Client: The target is a cytochrome c5 family protein from Gammaproteobacteria, possibly just one domain: MGTTALMVLALGAGGCSRQETAAAQPPHPGEAIYLRSCFSCHASGTAGAPKVGDAEAWAVRIEKGRDALLATTIEGILPAMPARGLCSDCTDEQLAQAIDYMIVASQPAPDDAAK

The starting antibody Fv, numbered sequentially along each chain, is: VH: QVQLQESGPGLVAPSQSLSITCTVSGFSLTDYAVNWVRQPPGKGLEWLGMILQDGYTYYNSALKSRLSISKDNSKSQVFLKMNSLHTDDTARYYCARVLPLSFDYWGQGTTVTVSS VL: DIVLTQSPASLSASVGETVTITCRASGNIGNVLAWYQQKQGKSPQLLVYYASRLADGVPSRFSGSGSGTQYSLKINSLQPDDFGSYYCQHFGLNITFGGGTKLEIK

This is the structural model for those sequences.
């Protein structure tokens, strides 16, 4: 039972679907905005920015509500977080979409959510 | 059906430049970011850089001075250029689609050998 | 920059066994960690994103877990198709990969 069986399976799988085809998730409308304007600080936690993926840090922010998070993003938190995350050509709805994306990416793991 | 396919020169001399094209199908480059990763023979994966939906780029800081990534949305093509090649740049070069904060579809890769 | 340290570097196991591969980050990366499988001569394929979410089409015998700096990929009931290399990855400003774990048939 060698690793070369993989080549035979690929040839012998005429009509079979491959199990590893990742279904493409549809693009979240906030993803491009996040990567362009928010990623440089929120990926690493620069200057105390809550890191995307840090469920504990984001739970505190999520409790404030979407409107409060949007207002904070529009105004900025000087000096660490510039107004509008430096996206001067984003609409308020685009900023809200970027916030929604960061929230989605920062949810706790399912087994952590039970706590 | 999402696909990515790399096309490159195969063999390149040291000190020259490498150019690789990634042709994508099944999605638009205005909807997804694409990145480049390489793998030297028998070794692990090394990220090179990423081009966003709007054309903005991020690069591996260690390689930034030698790299350039661009794209043509209308041709569904992403381009990698690397200058001042060394034999250490011998690797299989992949392009991969970004979503969500990960690389969900990869090309087959193209092998580039840097040798005299 | 985040450095990811995978262990073990290689692992031999039999079909039907359960194995666990670990990935340790040099700093807190939250749930922003992915796992990839690479079969010999093939491109990597996404298994897990956000530390614990399975990519579509990935069998449920794969599972990811962890938080902070410590992460694991568990493979229950190994199948012949599971042998190959596994990489963890953090999507930070310098996107980084672990050094890989080669899973070989015993």
């Amino acid at each position: 039972m060698g690793t070369t069986a993989l080549m035979v399976l690929a040839l012998g799988a005429g009509g079979c679907s491959r199990q590893e085809t990742a279904a493409a998730q549809p693009p979240h409308p906030g993803e491009a905005i996040y990567l362009r304007s928010c990623f440089s600080c929120h990926a690493s936690g620069t200057a105390g920015a809550p890191k995307v993926g840090d469920a504990e840090a984001w739970a505190v922010r999520i409790e404030k509500g979407r409107d409060a998070l949007l207002a904070t993003t529009i105004e900025g938190i000087l000096p660490a977080m510039p107004a509008r995350g430096l996206c001067s050509d984003c609409t308020d709805e685009q900023l809200a979409q970027a916030i929604d994306y960061m929230i989605v990416a920062s949810q706790p793991a399912p087994d952590d959510a039970a706590k | 059906q999402v696909q990515l396919q790399e096309s490159g020169p195969g063999l390149v001399a040291p000190s020259q430049s490498l150019s690789i094209t990634c042709t994508v199908s099944g999605f638009s480059l205005t909807d997804y970011a694409v990145n480049w990763v390489r793998q030297p023979p028998g070794k692990g994966l090394e990220w090179l850089g990423m081009i966003l939906q709007d054309g903005y780029t991020y690069y591996n800081s260690a390689l930034k001075s030698r790299l350039s990534i661009s794209k043509d949305n209308s041709k569904s093509q992403v381009f990698l250029k690397m200058n001042s090649l060394h034999t250490d740049d011998t690797a299989r070069y992949y392009c991969a689609r970004v979503l969500p904060l990960s690389f969900d579809y990869w090309g087959q890769g193209t092998t580039v050998t840097v040798s005299s | 920059d985040i450095v990811l340290t995978q262990s073990p570097a290689s692992l031999s196991a039999s079909v039907g066994e359960t194995v666990t591969i670990t990935c340790r980050a040099s700093g807190n990366i939250g749930n922003v960690l992915a796992w990839y499988q690479q079969k010999q001569g093939k491109s990597p394929q996404l298994l897990v994103y956000y530390a614990s979410r399975l990519a579509d089409g990935v069998p449920s015998r794969f599972s990811g877990s962890g938080s902070g700096t410590q992460y694991s990929l568990k493979i229950n009931s190994l199948q012949p198709d599971d042998f190959g290399s596994y990489y963890c990855q953090h999507f930070g400003l310098n996107i980084t990969f672990g050094g890989g774990t080669k899973l070989e048939i015993k």

Consultant: Every structure and outcome here comes from computation, not from an assay.

Client: Compared with the starting design, does heavy-chain P100L improve predicted binding?

Consultant: Yes, predicted binding improves, and the replacement stays. In CDR-H3, proline and leucine alike only graze the target's E31 and Y101, so the contacts don't explain the gain. Losing proline's ring may free the loop's backbone.

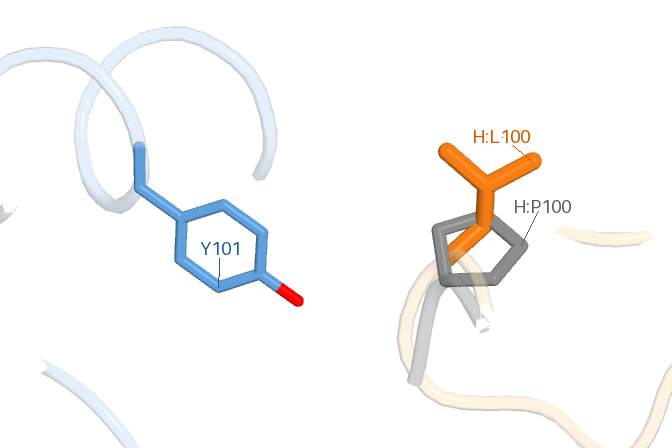
Heavy-chain P100L near target Y101, with the old binder laid onto the new pose: old side chain gray, new one orange, target residues blue. In every panel, a dashed line is a polar contact in that particular model; only those that persist from model to model count as bonds in the text.

Client: Is the heavy-chain D54S design predicted to bind more strongly?

Consultant: No, far more weakly. D54, in CDR-H2, lies against the target's R36 and forms a salt bridge with it. Serine is short and uncharged, and the design has no reliable pose, which suggests that this charge pair anchors the interface. D54 stays.

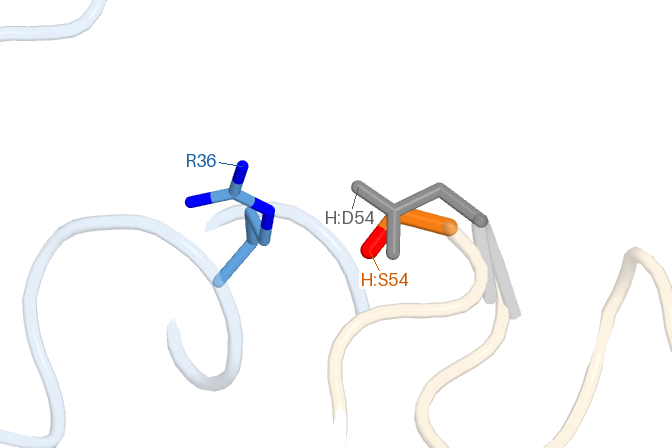
Heavy-chain D54S near target R36, with the variant laid onto the earlier design's pose.

Client: Up, down or flat: predicted binding after light-chain I29L?

Consultant: Flat. This CDR-L1 isoleucine brushes the target's K51, and leucine brushes K51 and V52. Reshaping a hydrophobic side chain with so little contact seems to matter little, and I29 remains.

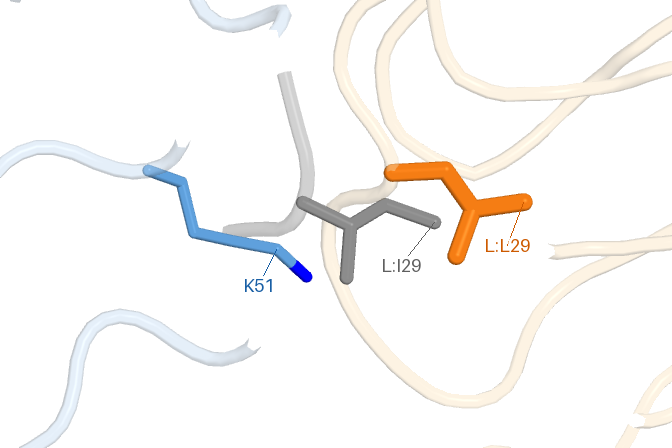
Light-chain I29L near target K51.

Client: I'm deciding whether to order light-chain S52Y/G92S. Is it expected to bind better or worse than the best design so far?

Consultant: Better, by prediction, and both replacements carry forward. In CDR-L2, S52 hardly reaches the target's A109, whereas tyrosine rests on A109, P110 and A113, small nonpolar residues that suit an aromatic ring. In CDR-L3, G92 skims the target's F39, and serine adds faint contact with A43 and S44.

Elsewhere, light-chain framework S65 meets the target's A113, and heavy-chain L101 gains contact with target Y34 and a backbone hydrogen bond to target Y101. The tyrosine's contribution is more visible, but neither replacement is tested alone.

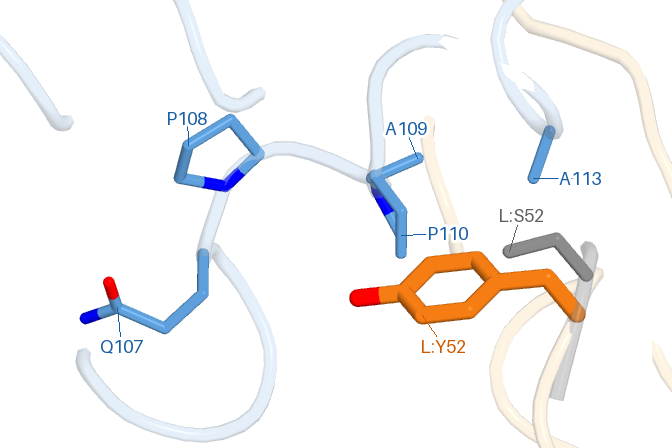
Light-chain S52Y beside target Q107, P108, A109, P110 and A113.

Client: Sort heavy-chain Y105F with light-chain S92T into a predicted bin: stronger binder, weaker binder or no change.

Consultant: Weaker binder, as modelled, so neither is kept. Both add local contact: Y105, in CDR-H3, only skirts the target's A22 and A23, while phenylalanine settles on A22, and threonine presses on target A43, which serine merely grazed. However, light-chain Y52 and S65 lose target A113, and heavy-chain L101 loses its backbone hydrogen bond. The local gains may come at the expense of the wider fit.

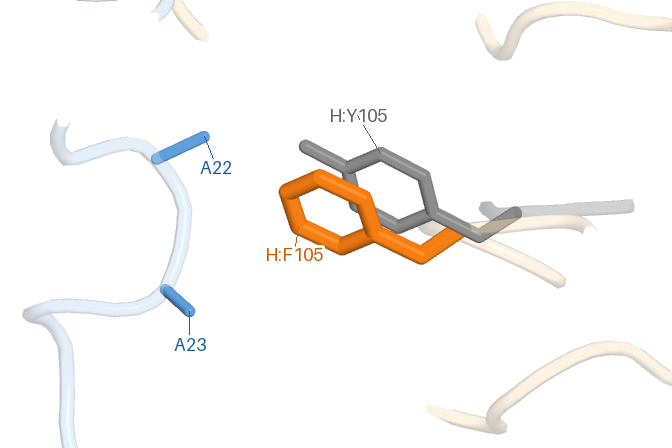
Heavy-chain Y105F near target A22 and A23.

Client: Tell me plainly whether heavy-chain A33L/Y58M/V98Y helps or harms predicted binding.

Consultant: It harms predicted binding badly, leaving no trustworthy pose, and the design is dropped. Beforehand, A33 in CDR-H1 lightly touches the target's L35, and V98 in CDR-H3 its E31. Y58, in CDR-H2, lies against target F39 and hydrogen-bonds to the backbone of L35. Methionine lacks that ring and hydroxyl, and the two bulkier replacements may crowd the target's helix, but I can't separate these effects.

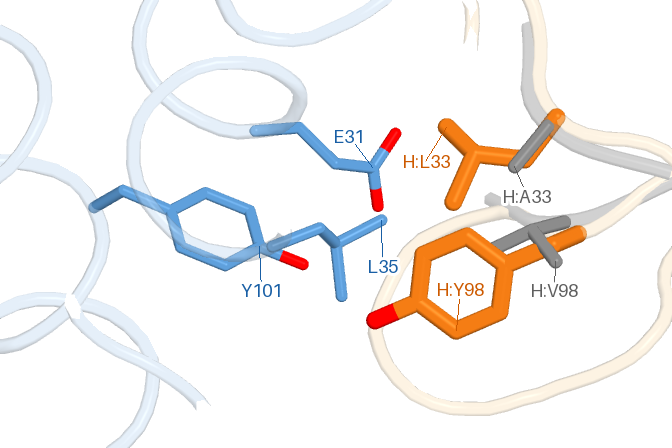
Heavy-chain V98Y and A33L near target E31, L35 and Y101, with the variant laid onto the earlier design's pose.

Client: Against the best design so far, does heavy-chain L101M improve predicted binding?

Consultant: No, the predictions are on a par, so leucine stays. This CDR-H3 residue sits against the target's Y34 and Y101. Flexible methionine keeps both and reaches target V52 and A105, but lacks the backbone hydrogen bond to Y101. Either side chain seems to suit this hydrophobic patch.

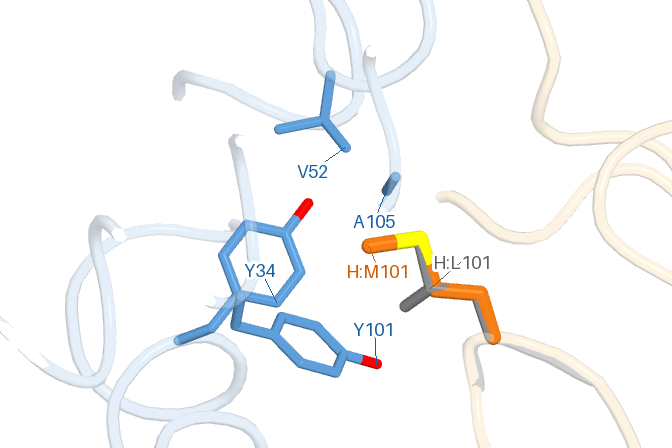
Heavy-chain L101M among target Y34, V52, Y101 and A105, with the old binder laid onto the new pose.

Client: Is heavy-chain L101F with light-chain Y52S/G92's restoration, S92G, predicted to bind more strongly?

Consultant: No, more weakly in the prediction, and none is kept. Phenylalanine covers the same target residues as methionine, also without the hydrogen bond. The light-chain replacements undo the earlier pair: S52 only brushes target A109 and P110, G92 only F39, and light-chain S65 and G66 lose their hold on target A113. That reversal could explain the decline, so phenylalanine itself may be tolerated.

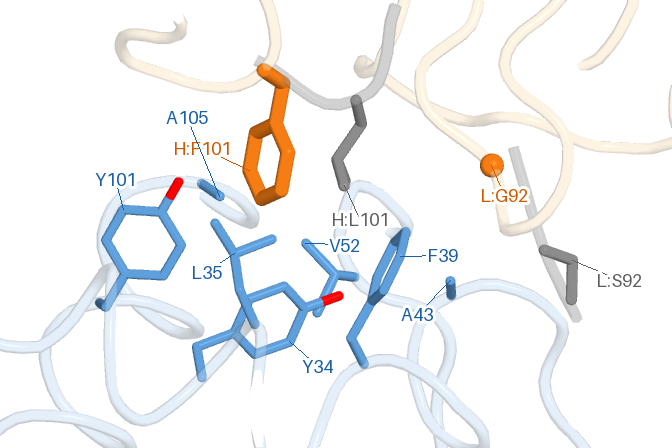
Heavy-chain L101F and light-chain S92G with target Y34, L35, F39, A43, V52, Y101 and A105.

Client: Up, down or flat: predicted binding after heavy-chain L99S with light-chain V32I/Y50W?

Consultant: Up, and all three carry forward. In CDR-L1, isoleucine extends valine's contact with target V52 to G53. In CDR-L2, tryptophan covers target V104 as well as the A105 that tyrosine reached. In CDR-H3, L99 gives up target P27, and serine just grazes E31, but heavy-chain D31 now meets P27. Heavy-chain L101 loses its backbone hydrogen bond. Fuller nonpolar coverage by the light chain is a plausible reason, though no single replacement can take the credit.

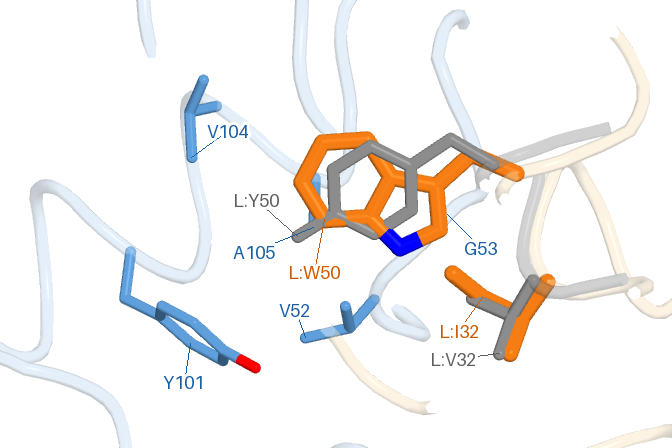
Light-chain V32I and Y50W near target V52, G53, Y101, V104 and A105.

Client: If I order heavy-chain L101M with light-chain L93P, should I expect better or worse binding than the best design so far?

Consultant: Neither; it is predicted to be about the same, so I wouldn't adopt it. Methionine again adds target V52 and A105. In CDR-L3, L93 contacts target F39 and S40; proline keeps only F39, while neighboring light-chain S92 closes on target A43. The contacts shift without an evident net gain.

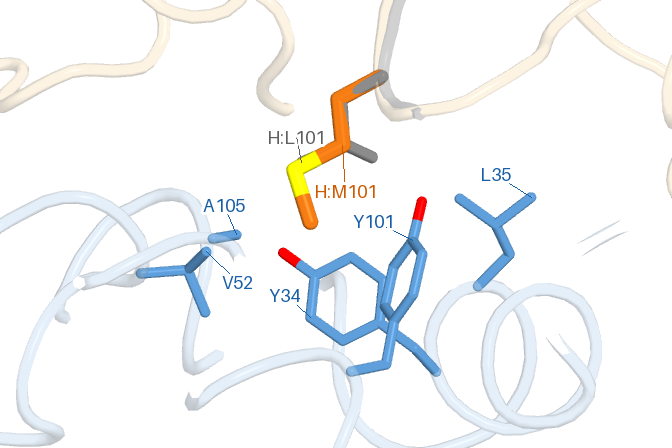
Heavy-chain L101M among target Y34, L35, V52, Y101 and A105.

Client: Which predicted bin fits heavy-chain D54S/Y58R/S99G: stronger, weaker or no change?

Consultant: A much weaker binder by prediction, and it is discarded. S54 loses the salt bridge and scarcely reaches target R36. Arginine still lies on target F39, as Y58 did, and glycine, like S99, only skims E31. Light-chain L93 gains target A43. Since D54S alone is already very damaging, the lost charge pair is the likeliest cause, though bringing another positive charge near R36 could contribute.

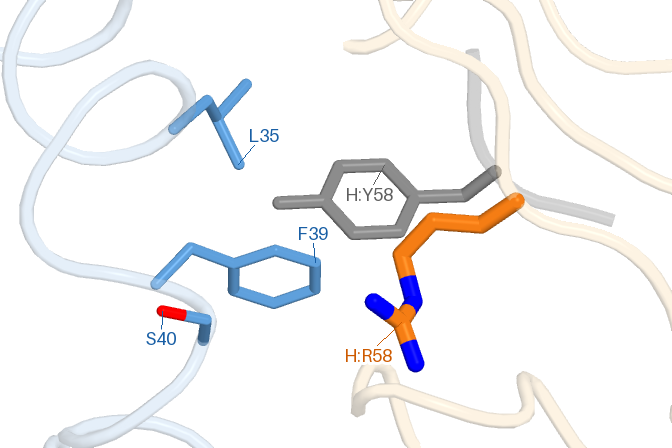
Heavy-chain Y58R near target L35, F39 and S40.

Client: Plainly, does heavy-chain D31G/L101M with light-chain L93P help or harm predicted binding?

Consultant: Neither, really, and the best design so far stands. In CDR-H1, glycine gives up most of D31's contact with target P27. The other replacements repeat their earlier contacts, with light-chain S92 again meeting target A43. That pair also comes out level without D31G, so D31's side chain appears to contribute little.

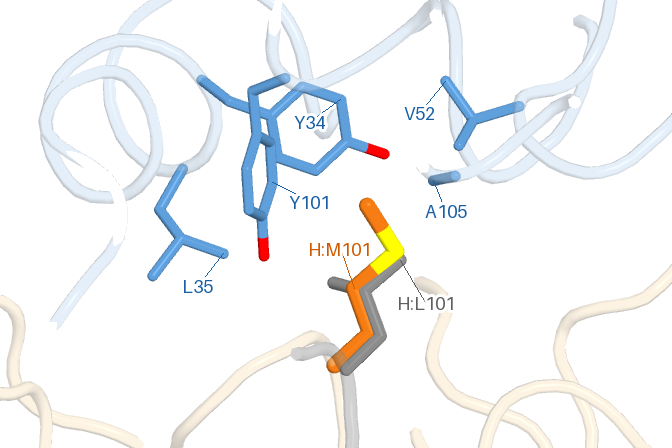
Heavy-chain L101M with target Y34, L35, V52, Y101 and A105.

Client: Does light-chain L93P alone improve predicted binding over the best design so far?

Consultant: No, the predictions are comparable, and L93 remains. Proline's compact ring holds target F39 but loses S40, while light-chain S92 picks up target A43. Nonpolar contact with F39 may be all this position needs.

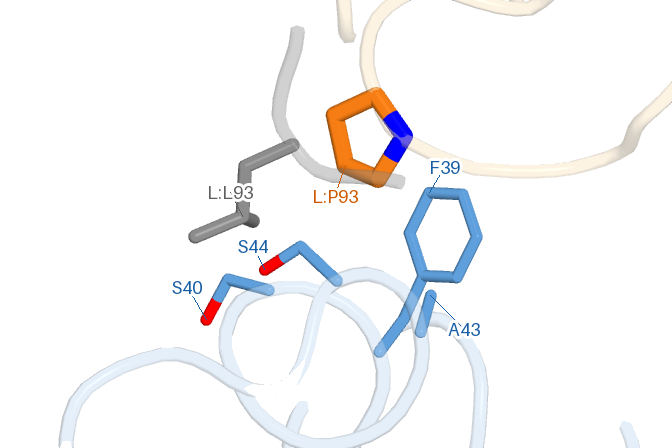
Light-chain L93P near target F39, S40, A43 and S44.

Client: Is heavy-chain L101M alone, on the present design, predicted to bind more strongly?

Consultant: No, it appears comparable, so leucine is retained. This time methionine adds only target V52 to Y34 and Y101, and light-chain N31 gains a hydrogen bond to the backbone of target A105. Leucine apparently covers enough of the patch already.

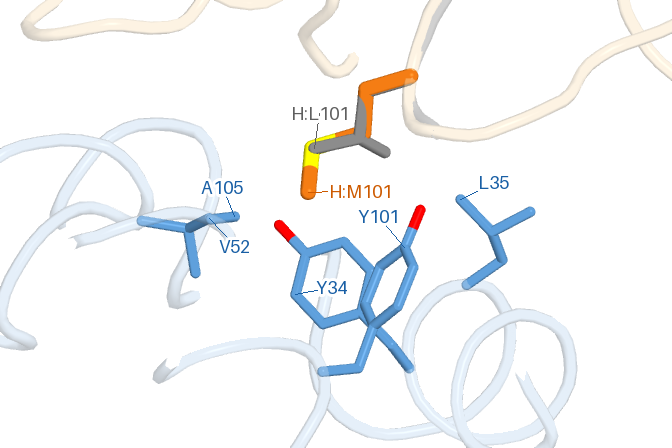
Heavy-chain L101M beside target Y34, L35, V52, Y101 and A105.

Client: Up, down or flat: predicted binding after light-chain N28H?

Consultant: Flat, and N28 stays. This CDR-L1 position hydrogen-bonds to target K51 through its own backbone, and histidine does the same, which probably explains why the side chain makes little difference.

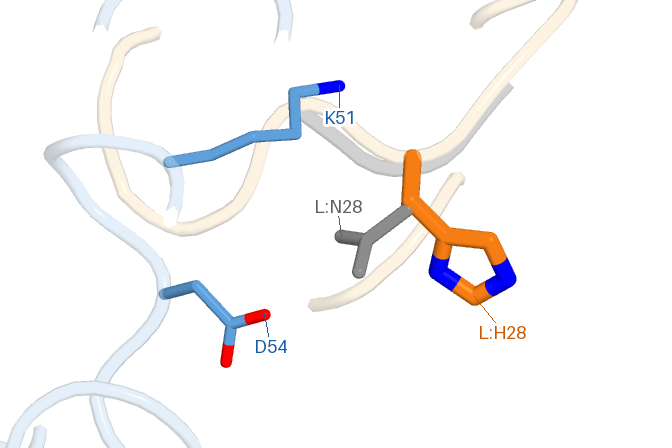
Light-chain N28H near target K51 and D54.

Client: Which design is best overall, and what does this target want?

Consultant: The one with heavy-chain L99S/P100L and light-chain V32I/Y50W/S52Y/G92S. It is predicted to bind far better than the start, with a confidently modelled interface: VH: QVQLQESGPGLVAPSQSLSITCTVSGFSLTDYAVNWVRQPPGKGLEWLGMILQDGYTYYNSALKSRLSISKDNSKSQVFLKMNSLHTDDTARYYCARVSLLSFDYWGQGTTVTVSS VL: DIVLTQSPASLSASVGETVTITCRASGNIGNILAWYQQKQGKSPQLLVYWAYRLADGVPSRFSGSGSGTQYSLKINSLQPDDFGSYYCQHFSLNITFGGGTKLEIK

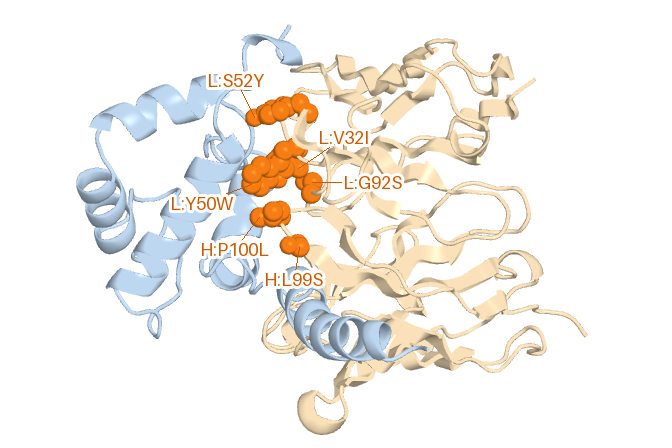
The whole final complex, with the target pale blue, the binder pale orange and side chains that differ from the start as orange spheres.

Consultant: Above all, the predictions favor an acidic side chain at heavy-chain 54, paired with target R36. Around it, heavy-chain M50, L52 and Y58 and light-chain F91 and L93 give nonpolar cover to target L35 and F39. Heavy-chain 101 suits leucine or methionine against target Y34 and Y101, and heavy-chain 100 favors leucine over proline, with its backbone bonding to target E31 in the final model.

On the light chain, the favored designs put isoleucine at 32 against target V52 and G53, tryptophan at 50 over V104 and A105, and tyrosine at 52 along A109, P110 and A113, although these gains all come from combined replacements. Light-chain 28, 29 and 93 tolerate the alternatives tried.

The predictions argue against removing heavy-chain D54's charge, enlarging heavy-chain 33 and 98 while replacing Y58, and combinations that loosen the light chain's hold on target A113. Extra contacts alone do not guarantee better predicted binding.